# Designing a two-helix minibinder against a Vibrio anguillarum protein

An arginine sits in a loop of the target, a nucleotide-binding domain-containing protein from Vibrio anguillarum, offering a binder both a charged tip and a long stem to lean against. The rest of the site includes two phenylalanines, a lysine and several strands that mix greasy and polar side chains.

The target sequence: MARLRSSRLTYRDNIKFKCYYRKSDSDGWEEYKSVSYFLEKDMQLKFELEVLNPNELSSLYPLNAKFIKNNHGKEALQNEENGLTDTKVRQIDKPTDMYQSSIVLDFPEGTAYRGLHTMEVSLSPKSNLNVVIYSDIIGVFIK

The starting binder, 63 residues long: MRREDEEEDEEEEAIIEGLRKLLDLMSKAMRSGNKSAYNVLDKPFSKLFLLMEEIFDRRERRQ

This is the structural model for those sequences.
Amino acid sequence: MARLRSSRLTYRDNIKFKCYYRKSDSDGWEEYKSVSYFLEKDMQLKFELEVLNPNELSSLYPLNAKFIKNNHGKEALQNEENGLTDTKVRQIDKPTDMYQSSIVLDFPEGTAYRGLHTMEVSLSPKSNLNVVIYSDIIGVFIK
Amino acid sequence: MRREDEEEDEEEEAIIEGLRKLLDLMSKAMRSGNKSAYNVLDKPFSKLFLLMEEIFDRRERRQ
Repeated sequence: MARLRSSRLTYRDNIKFKCYYRKSDSDGWEEYKSVSYFLEKDMQLKFELEVLNPNELSSLYPLNAKFIKNNHGKEALQNEENGLTDTKVRQIDKPTDMYQSSIVLDFPEGTAYRGLHTMEVSLSPKSNLNVVIYSDIIGVFIK
Repeated sequence: MRREDEEEDEEEEAIIEGLRKLLDLMSKAMRSGNKSAYNVLDKPFSKLFLLMEEIFDRRERRQ
């Protein structure tokens, strides 16, 4: 096994992907465990990608974080002019502080349509997008 | 009848639980880099999601 492949396995412990919800700006965020209970419409969502101990990934920066949103359901299909799937890409740079304990990327969304809202994330070195060092998916039930 | 309503609720819960399990398996496959396991799960997920849409349609008709 090549050393890079071993390093990829180690780096999985450096990455966390979570979802939070709240009713309004005045409320605190609560964690939503993927596909747990049904949320009401018109709530705020936040998908959070965290890179723990980011200097441990020093040879991989800059990183490319690709987020793929899917709004599954008849209601979303009927109301989305630009389709049900949206892809956004964020870049994560090497931290300048050697003692920085984490980097946090927040991706805001909402509970607009009944159904299942999924968010998929893929993290790669920008120099080689075919090498995926972390990938995950979270689904949010909306009633 | 109450028994019939309970059986329908149990069916709906089973479909929802199936979607939970499938998405959890998809997440585990993604986290482990197992693309072939992920690809096998896509069709079952789509089928169960269509059943969940039928649950929503039935609930709207009862409302």

Every structure and binding outcome here is a computer prediction, not a measurement. Each design is compared with the baseline, the best binder so far, and its swaps carry forward only if it does better.

1. Would glutamine in place of Leu23, threonine in place of Gly33 and glutamine in place of Phe56 be a gain or a loss? The binder's Leu23, on helix 1, touches target Val35; Gly33, in the loop, has no lasting contact; Phe56, on helix 2, meets target Phe38 and Arg114. The prediction is a large loss, with no reliable placement on the target. Making two greasy contacts polar is a plausible cause.

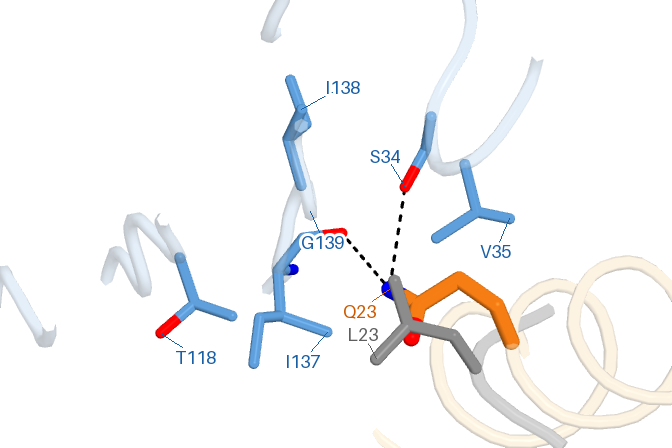
Glutamine (orange) in place of binder Leu23 (gray), with target residues including Val35 and Ile137 in blue. The close-ups each come from a single predicted structure, whose polar contacts are dashed; the description keeps to bonds found in a majority of the models.

2. With serine in place of Leu23, methionine in place of Gly33 and lysine in place of Glu60, would binding stay the same? Alongside the leucine's contact with target Val35, this involves Glu60's salt bridge from helix 2 to target Arg114. No, predicted binding falls sharply, and the complex is uncertain. Lost bulk at position 23 and a reversed charge at 60 could both contribute.

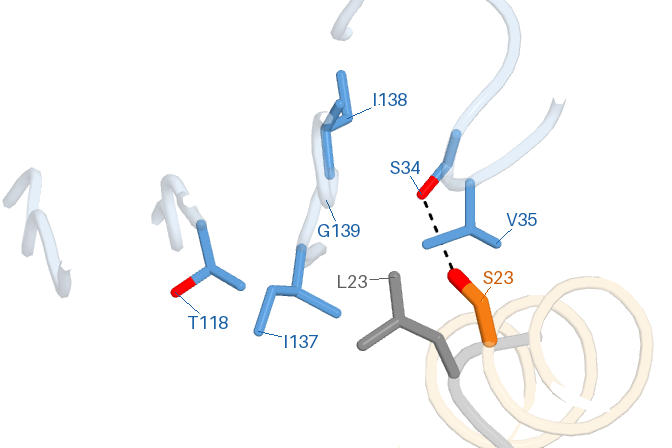
Serine in place of binder Leu23, near target Val35, Thr118 and Ile137.

3. Is glutamate in place of Asp57, a helix 2 residue salt-bridged to target Lys74, better, worse or a tie? A predicted tie. Glutamate keeps the bridge and also rests against the lysine, suggesting that either length of acid serves.

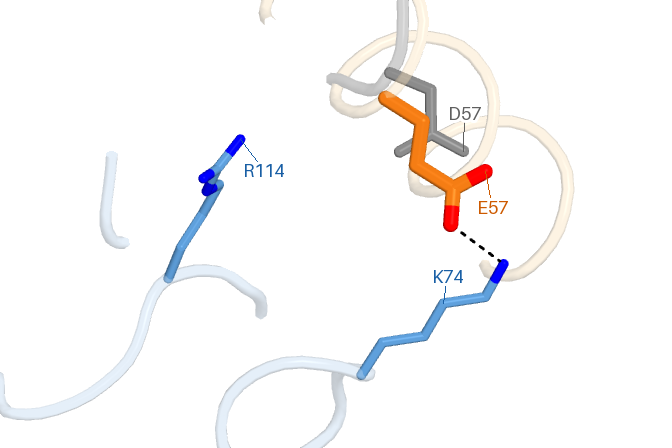
Glutamate in place of binder Asp57, with target Lys74 and Arg114.

4. Is the binder improved by phenylalanine in place of both Leu23 and Met30, plus histidine in place of Glu60? The leucine meets target Val35, the glutamate target Arg114, and the methionine, on helix 1, target Glu120 and Ser135 through Ile137. It appears not; predicted binding holds level. Phe23 reaches additional strand residues, and Phe30 keeps methionine's partners. However, the salt bridge at 60 goes, as do hydrogen bonds from binder Ser27 and Arg31, so gains and losses may cancel.

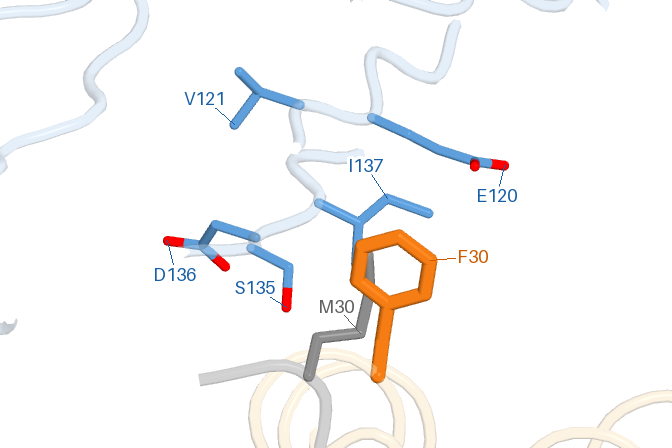
Phenylalanine in place of binder Met30, with target Glu120 and Ser135 through Ile137.

5. Is binding enhanced by methionine in place of Ile16, phenylalanine in place of Met26 and serine in place of Met30? Along helix 1, Ile16 touches target Phe38 and Phe141, while both methionines reach target Ile137. No, it is predicted to be greatly diminished, and no dependable complex emerges. Serine may be too small to cover what Met30 did, though the other swaps could be responsible.

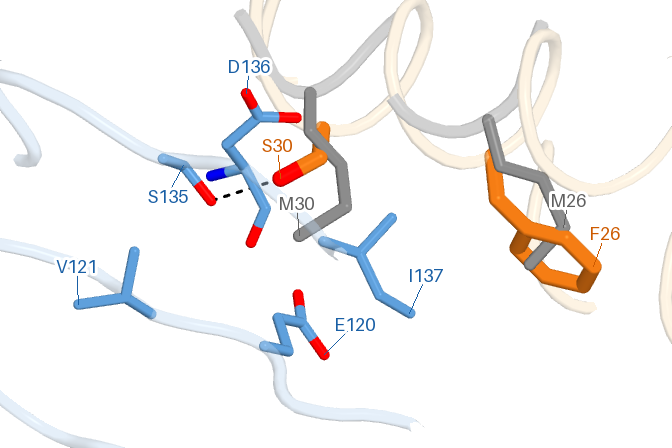
Serine in place of binder Met30 and phenylalanine in place of Met26, near target Glu120 and Ile137.

6. Would alanine in place of Leu23, the neighbor of target Val35, be a gain or a loss on its own? A large predicted loss, leaving the binder without a convincing position. Alanine suits helices well, so the likely problem is the missing bulk: leucine seems to matter more than its modest contact suggests.

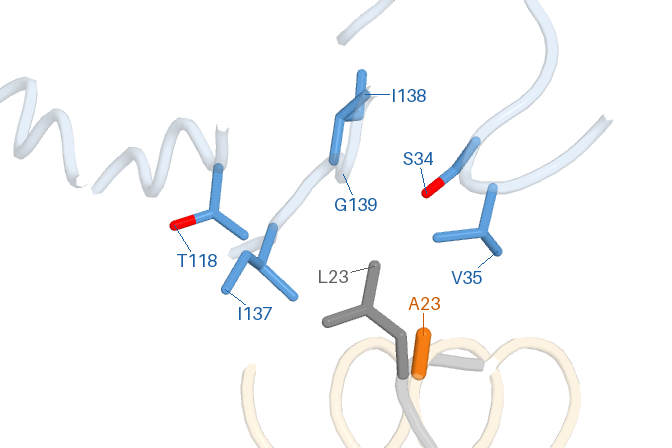
Alanine in place of binder Leu23, overlaid on the earlier design's pose beside target Val35 and Ile137.

7. If threonine in place of Arg20 were the only difference, would binding stay the same? This helix 1 arginine lies against target Val35 and hydrogen-bonds to the backbone there and at Ser36. No, predicted binding drops steeply. Threonine holds on to Val35 but misses Ser36, and binder Ile16 leaves target Phe141. A short, branched side chain probably cannot span this target loop.

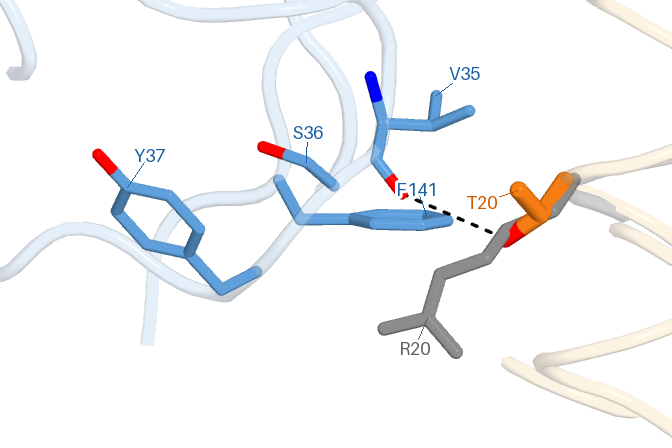
Threonine in place of binder Arg20, with target Val35, Ser36 and Phe141.

8. Better, worse or a tie: glutamine in place of Arg20, glycine in place of Ser27 and methionine in place of Phe56? Arg20 grips the target's loop backbone, Ser27 on helix 1 hydrogen-bonds to target Asp136, and Phe56 meets target Phe38 and Arg114. Far worse, by prediction. Glutamine and methionine preserve the old contacts, while glycine only grazes the strand. The lost serine bond and glycine's tendency to loosen helices are possible causes, though no swap is isolated.

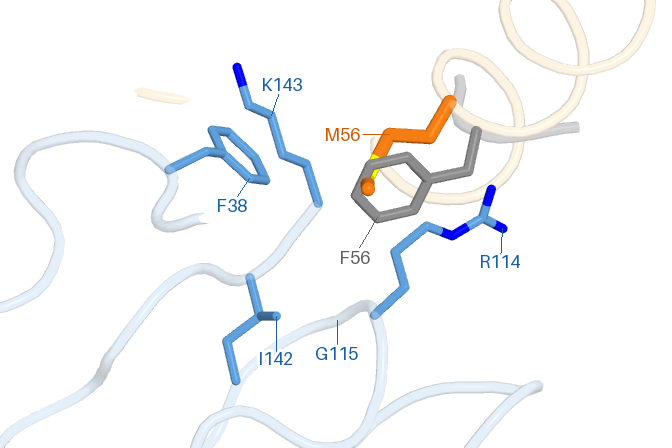
Methionine in place of binder Phe56, with target Phe38, Arg114 and Lys143.

9. Is the binder improved by valine in place of Phe49, whose ring reaches from helix 2 to target His72, Gly73 and Leu116? It appears so: predicted binding improves, and Val49 enters the baseline. Valine keeps only His72, but binder Met52 gains target Leu116 and binder Phe56 gains target Gly115. The smaller side chain may let its neighbors settle closer.

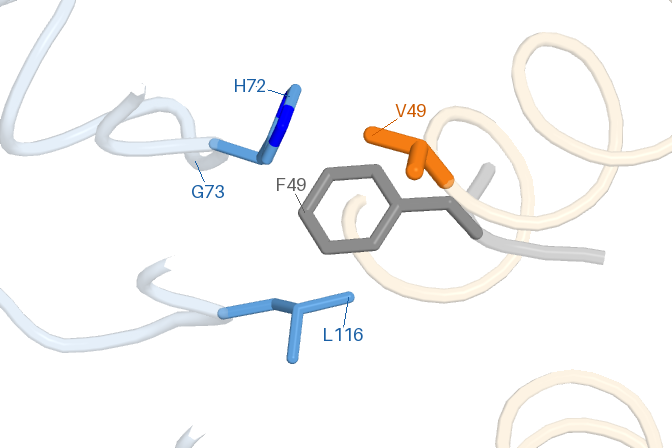
Valine in place of binder Phe49, with target His72, Gly73 and Leu116.

10. Is binding enhanced by leucine in place of Met26, threonine in place of Met30 and glutamate in place of Asp57? The methionines share target Ile137, and the aspartate pairs with target Lys74. No, modelled binding is much diminished. The salt bridge survives, but Leu26 only skims Ile137, and Thr30 loses both it and target Glu120. Since Glu57 was harmless earlier, thinner coverage of the strands is the likelier cause.

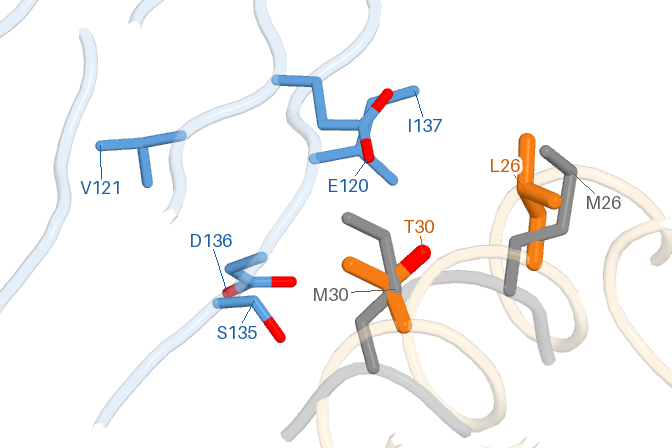
Threonine in place of binder Met30 and leucine in place of Met26, with target Glu120 and Ile137.

11. Would glutamate in place of Asp57, the partner of target Lys74, be a gain or a loss alone on the Val49 baseline? Neither one, as predicted here. The salt bridge persists, which further implicates the methionine swaps in the previous design.

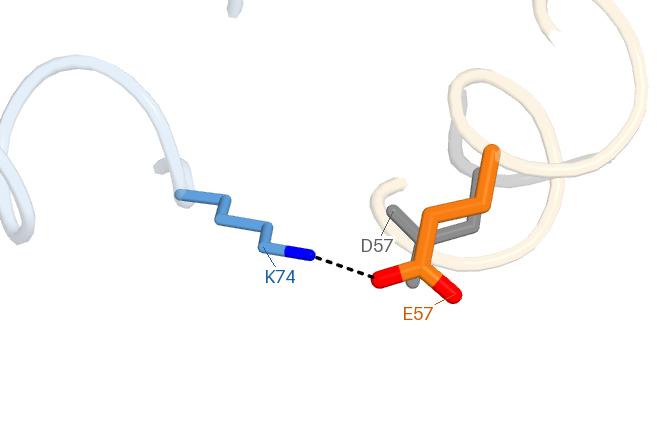
Glutamate in place of binder Asp57, beside target Lys74.

12. With histidine in place of Leu23, glutamine in place of Arg31 and isoleucine in place of Phe56, would binding stay the same? Leu23 now touches target Val35, Leu116 and Ile137; Arg31, on helix 1, bonds to target Ser135 and Asp136; Phe56 meets target Phe38, Arg114 and Gly115. No, predicted binding decreases greatly. His23 makes hydrogen bonds to target Ser34 and Gly139, but Gln31 gives up the Asp136 salt bridge and Ile56 retains only Arg114. Those changes may outweigh the new bonds.

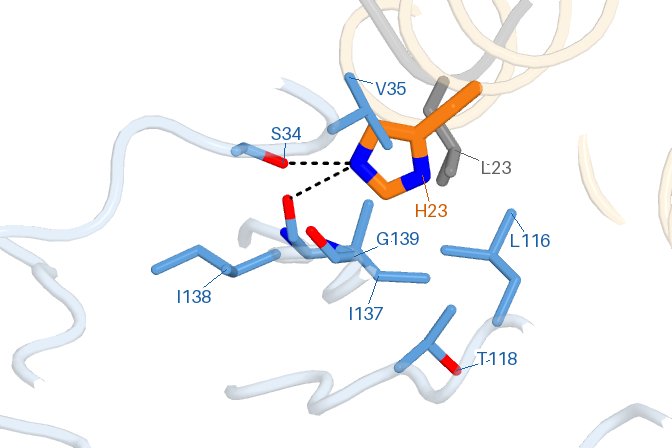
Histidine in place of binder Leu23, with target Ser34, Val35 and Gly139.

13. How does glutamate in place of Arg20, proline in place of Ser27 and alanine in place of Phe45 rate: better, worse or a tie? Arg20 bonds to target Val35 and Ser36, Ser27 to target Asp136, and Phe45, on helix 2, covers target His72 and Leu116. The prediction is far worse, and the binder shifts. Glu20 loses the backbone hydrogen bonds, and Ala45 scarcely reaches His72. Proline contacts the strand but probably strains its helix, so all three are suspects.

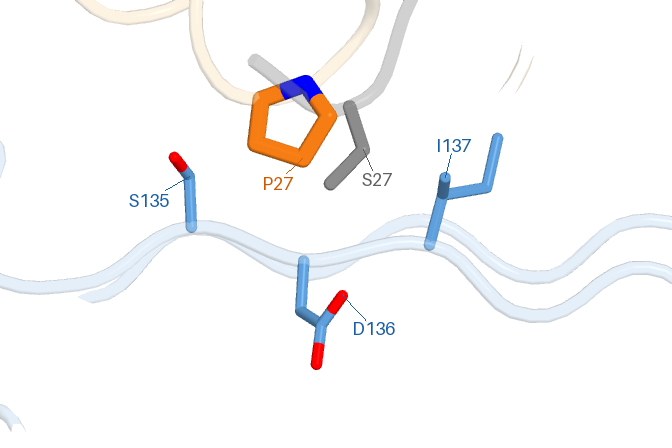
Proline in place of binder Ser27 near target Ser135 through Ile137, with the old binder overlaid on the new pose.

14. Is the binder improved by tryptophan in place of Lys35, a helix 2 residue with no regular target partner? It appears not; predicted binding hardly changes. The ring finds target Arg8 and Ser135, while binder Phe56 loses target Gly115. Extra contact here seems to offer little.

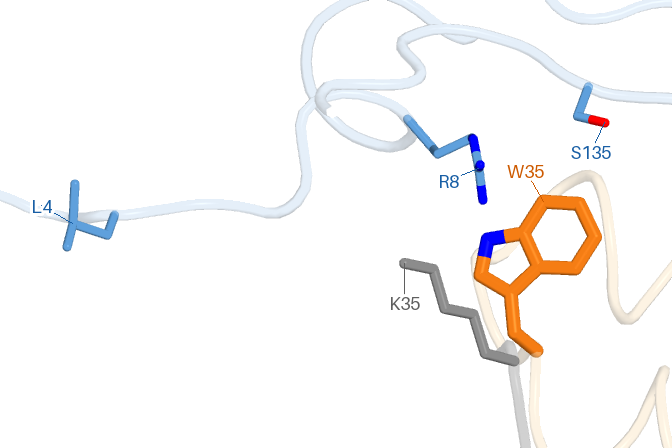
Tryptophan in place of binder Lys35, with target Leu4, Arg8 and Ser135.

15. Is binding enhanced by tyrosine in place of Phe56, which rests against target Phe38, Arg114 and Gly115? No, predicted binding is diminished. Tyrosine keeps only Arg114, binder Met52 leaves target Leu116, and binder Glu53 loses its hydrogen bond to the backbone of target Lys74. The added hydroxyl may fit poorly and nudge helix 2.

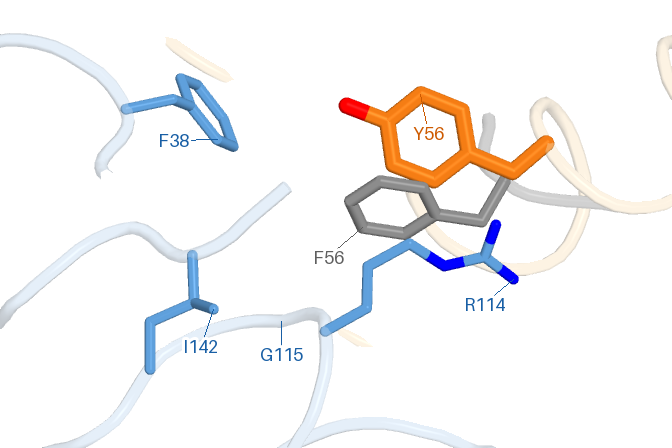
Tyrosine in place of binder Phe56, with target Phe38, Arg114 and Gly115.

16. Would leucine in place of Ser27, glutamine in place of Arg31 and glutamate in place of Asp57 be a gain or a loss? The serine and arginine both engage target Asp136, and the aspartate target Lys74. Neither one, the prediction says. Leu27 lies against target Asp136 and Ile137, Gln31 nearly disengages, and Glu57 keeps its bridge. New contacts, including binder Tyr38 with target Glu120, may offset the lost polar bonds.

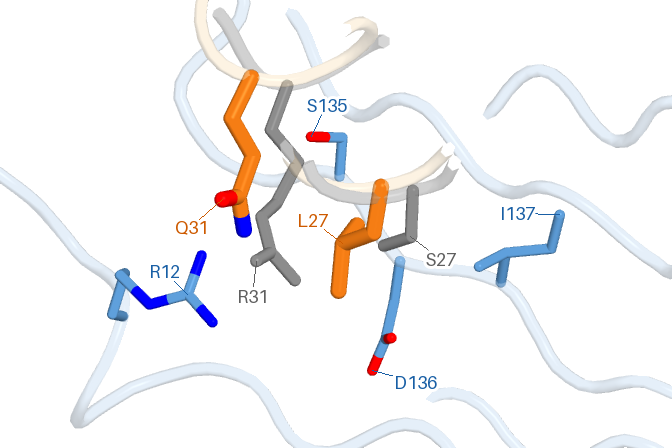
Glutamine in place of binder Arg31 and leucine in place of Ser27 near target Asp136, with the old binder overlaid on the new pose.

17. With histidine in place of Leu23, aspartate in place of Glu54 and methionine in place of Phe56, would binding stay the same? Leu23 touches target Val35, Leu116 and Ile137; Glu54, on helix 2, has no stable partner; Phe56 meets target Phe38, Arg114 and Gly115. No, predicted binding increases, and all three swaps join Val49 in the baseline. His23 hydrogen-bonds to target Ser34 and the backbone of Ile137 and Gly139, Asp54 bridges to target Lys74, and Met56 leans on target Arg114. The new polar bonds plausibly help, but His23 and Met56 each appeared in a much poorer design, and no single swap can take the credit.

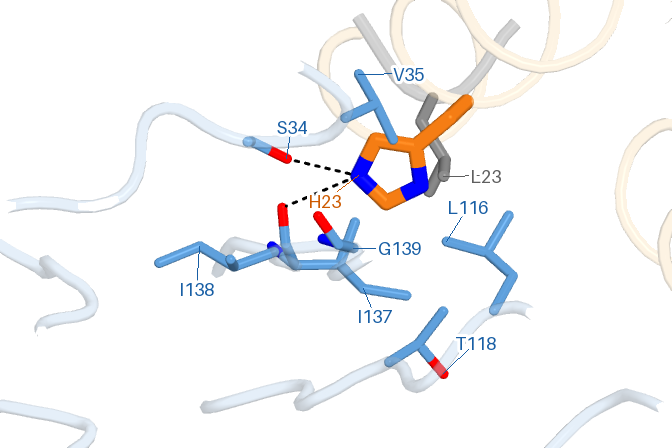
Histidine in place of binder Leu23, with target Ser34, Ile137 and Gly139.

18. Is leucine in place of Ser27, which hydrogen-bonds to target Asp136, better, worse or a tie by itself? It is predicted to be worse. Leucine trades that bond for contact with target Asp136 and Ile137, and binder His23 loses its bond to target Gly139. Leucine was tolerated among other swaps in design 16, so its cost probably depends on its neighbors.

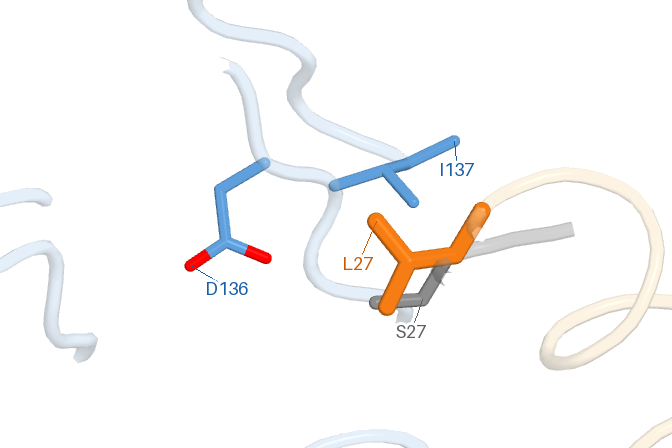
Leucine in place of binder Ser27, with target Asp136 and Ile137.

19. Is the binder improved by alanine in place of Ser32, a helix 1 residue with no consistent target contact? It appears not; predicted binding is essentially unchanged. Alanine just brushes target Arg3, and binder Met30 loses a backbone hydrogen bond to target Ser135 at no evident cost. The position seems peripheral.

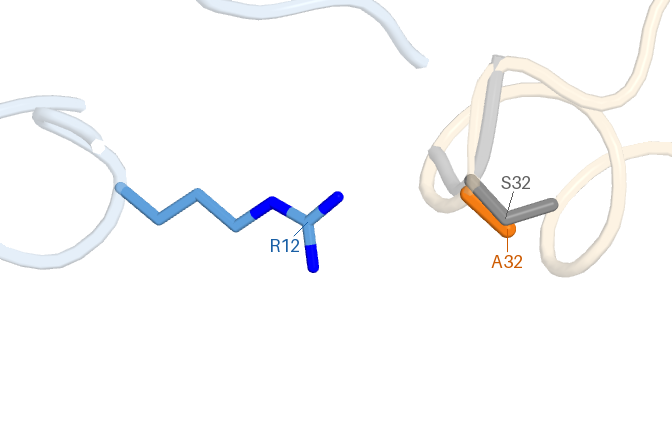
Alanine in place of binder Ser32, with target Arg12.

The best binder overall is design 17, which differs from the start by His23, Val49, Asp54 and Met56. It is predicted to bind far better than the starting design, with a confidently modelled interface.

Its sequence: MRREDEEEDEEEEAIIEGLRKLHDLMSKAMRSGNKSAYNVLDKPFSKLVLLMEDIMDRRERRQ

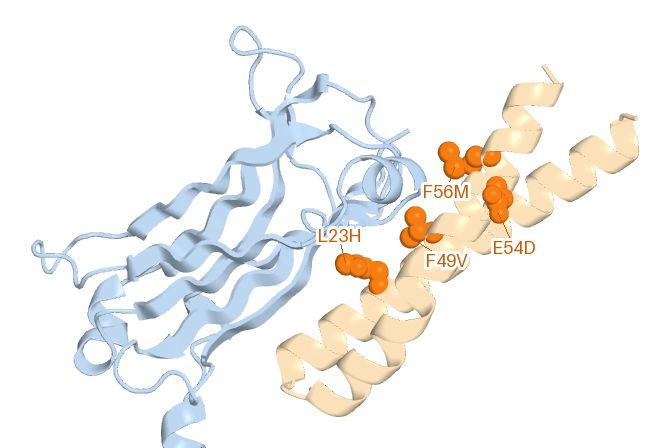
The whole final complex, with the target pale blue, the binder pale orange and side chains that differ from the start as orange spheres.

So what does this target want? On binder helix 1, the predictions favor greasy residues at 16 and 19 against target Phe141, and a long hydrogen-bond donor at 20 for the backbone of target Val35 and Ser36. Position 23 appears to need bulk: leucine serves, as do phenylalanine and histidine in suitable company, with histidine adding hydrogen bonds. Ser27, Met30 and Arg31 make the favored set around target Asp136, supplying a small hydroxyl, a long greasy chain and a positive charge.

On helix 2, the predictions favor keeping Phe45 and using a compact valine at 49, both near target His72 and Leu116. Met52 covers the target's two phenylalanines, and phenylalanine or methionine at 56 lies against target Arg114. Acids at 54, 57 and 60 complement target Lys74 and Arg114, with either acid accepted at 57, while binder Glu53 bonds to the nearby target backbone.

The clearest swaps to avoid are those predicted to hurt on their own: alanine at 23, threonine at 20, tyrosine at 56 and, in the His23 baseline, leucine at 27. With less certainty, because they came alongside other swaps, the predictions also disfavor small polar residues at 30 and helix breakers at 27.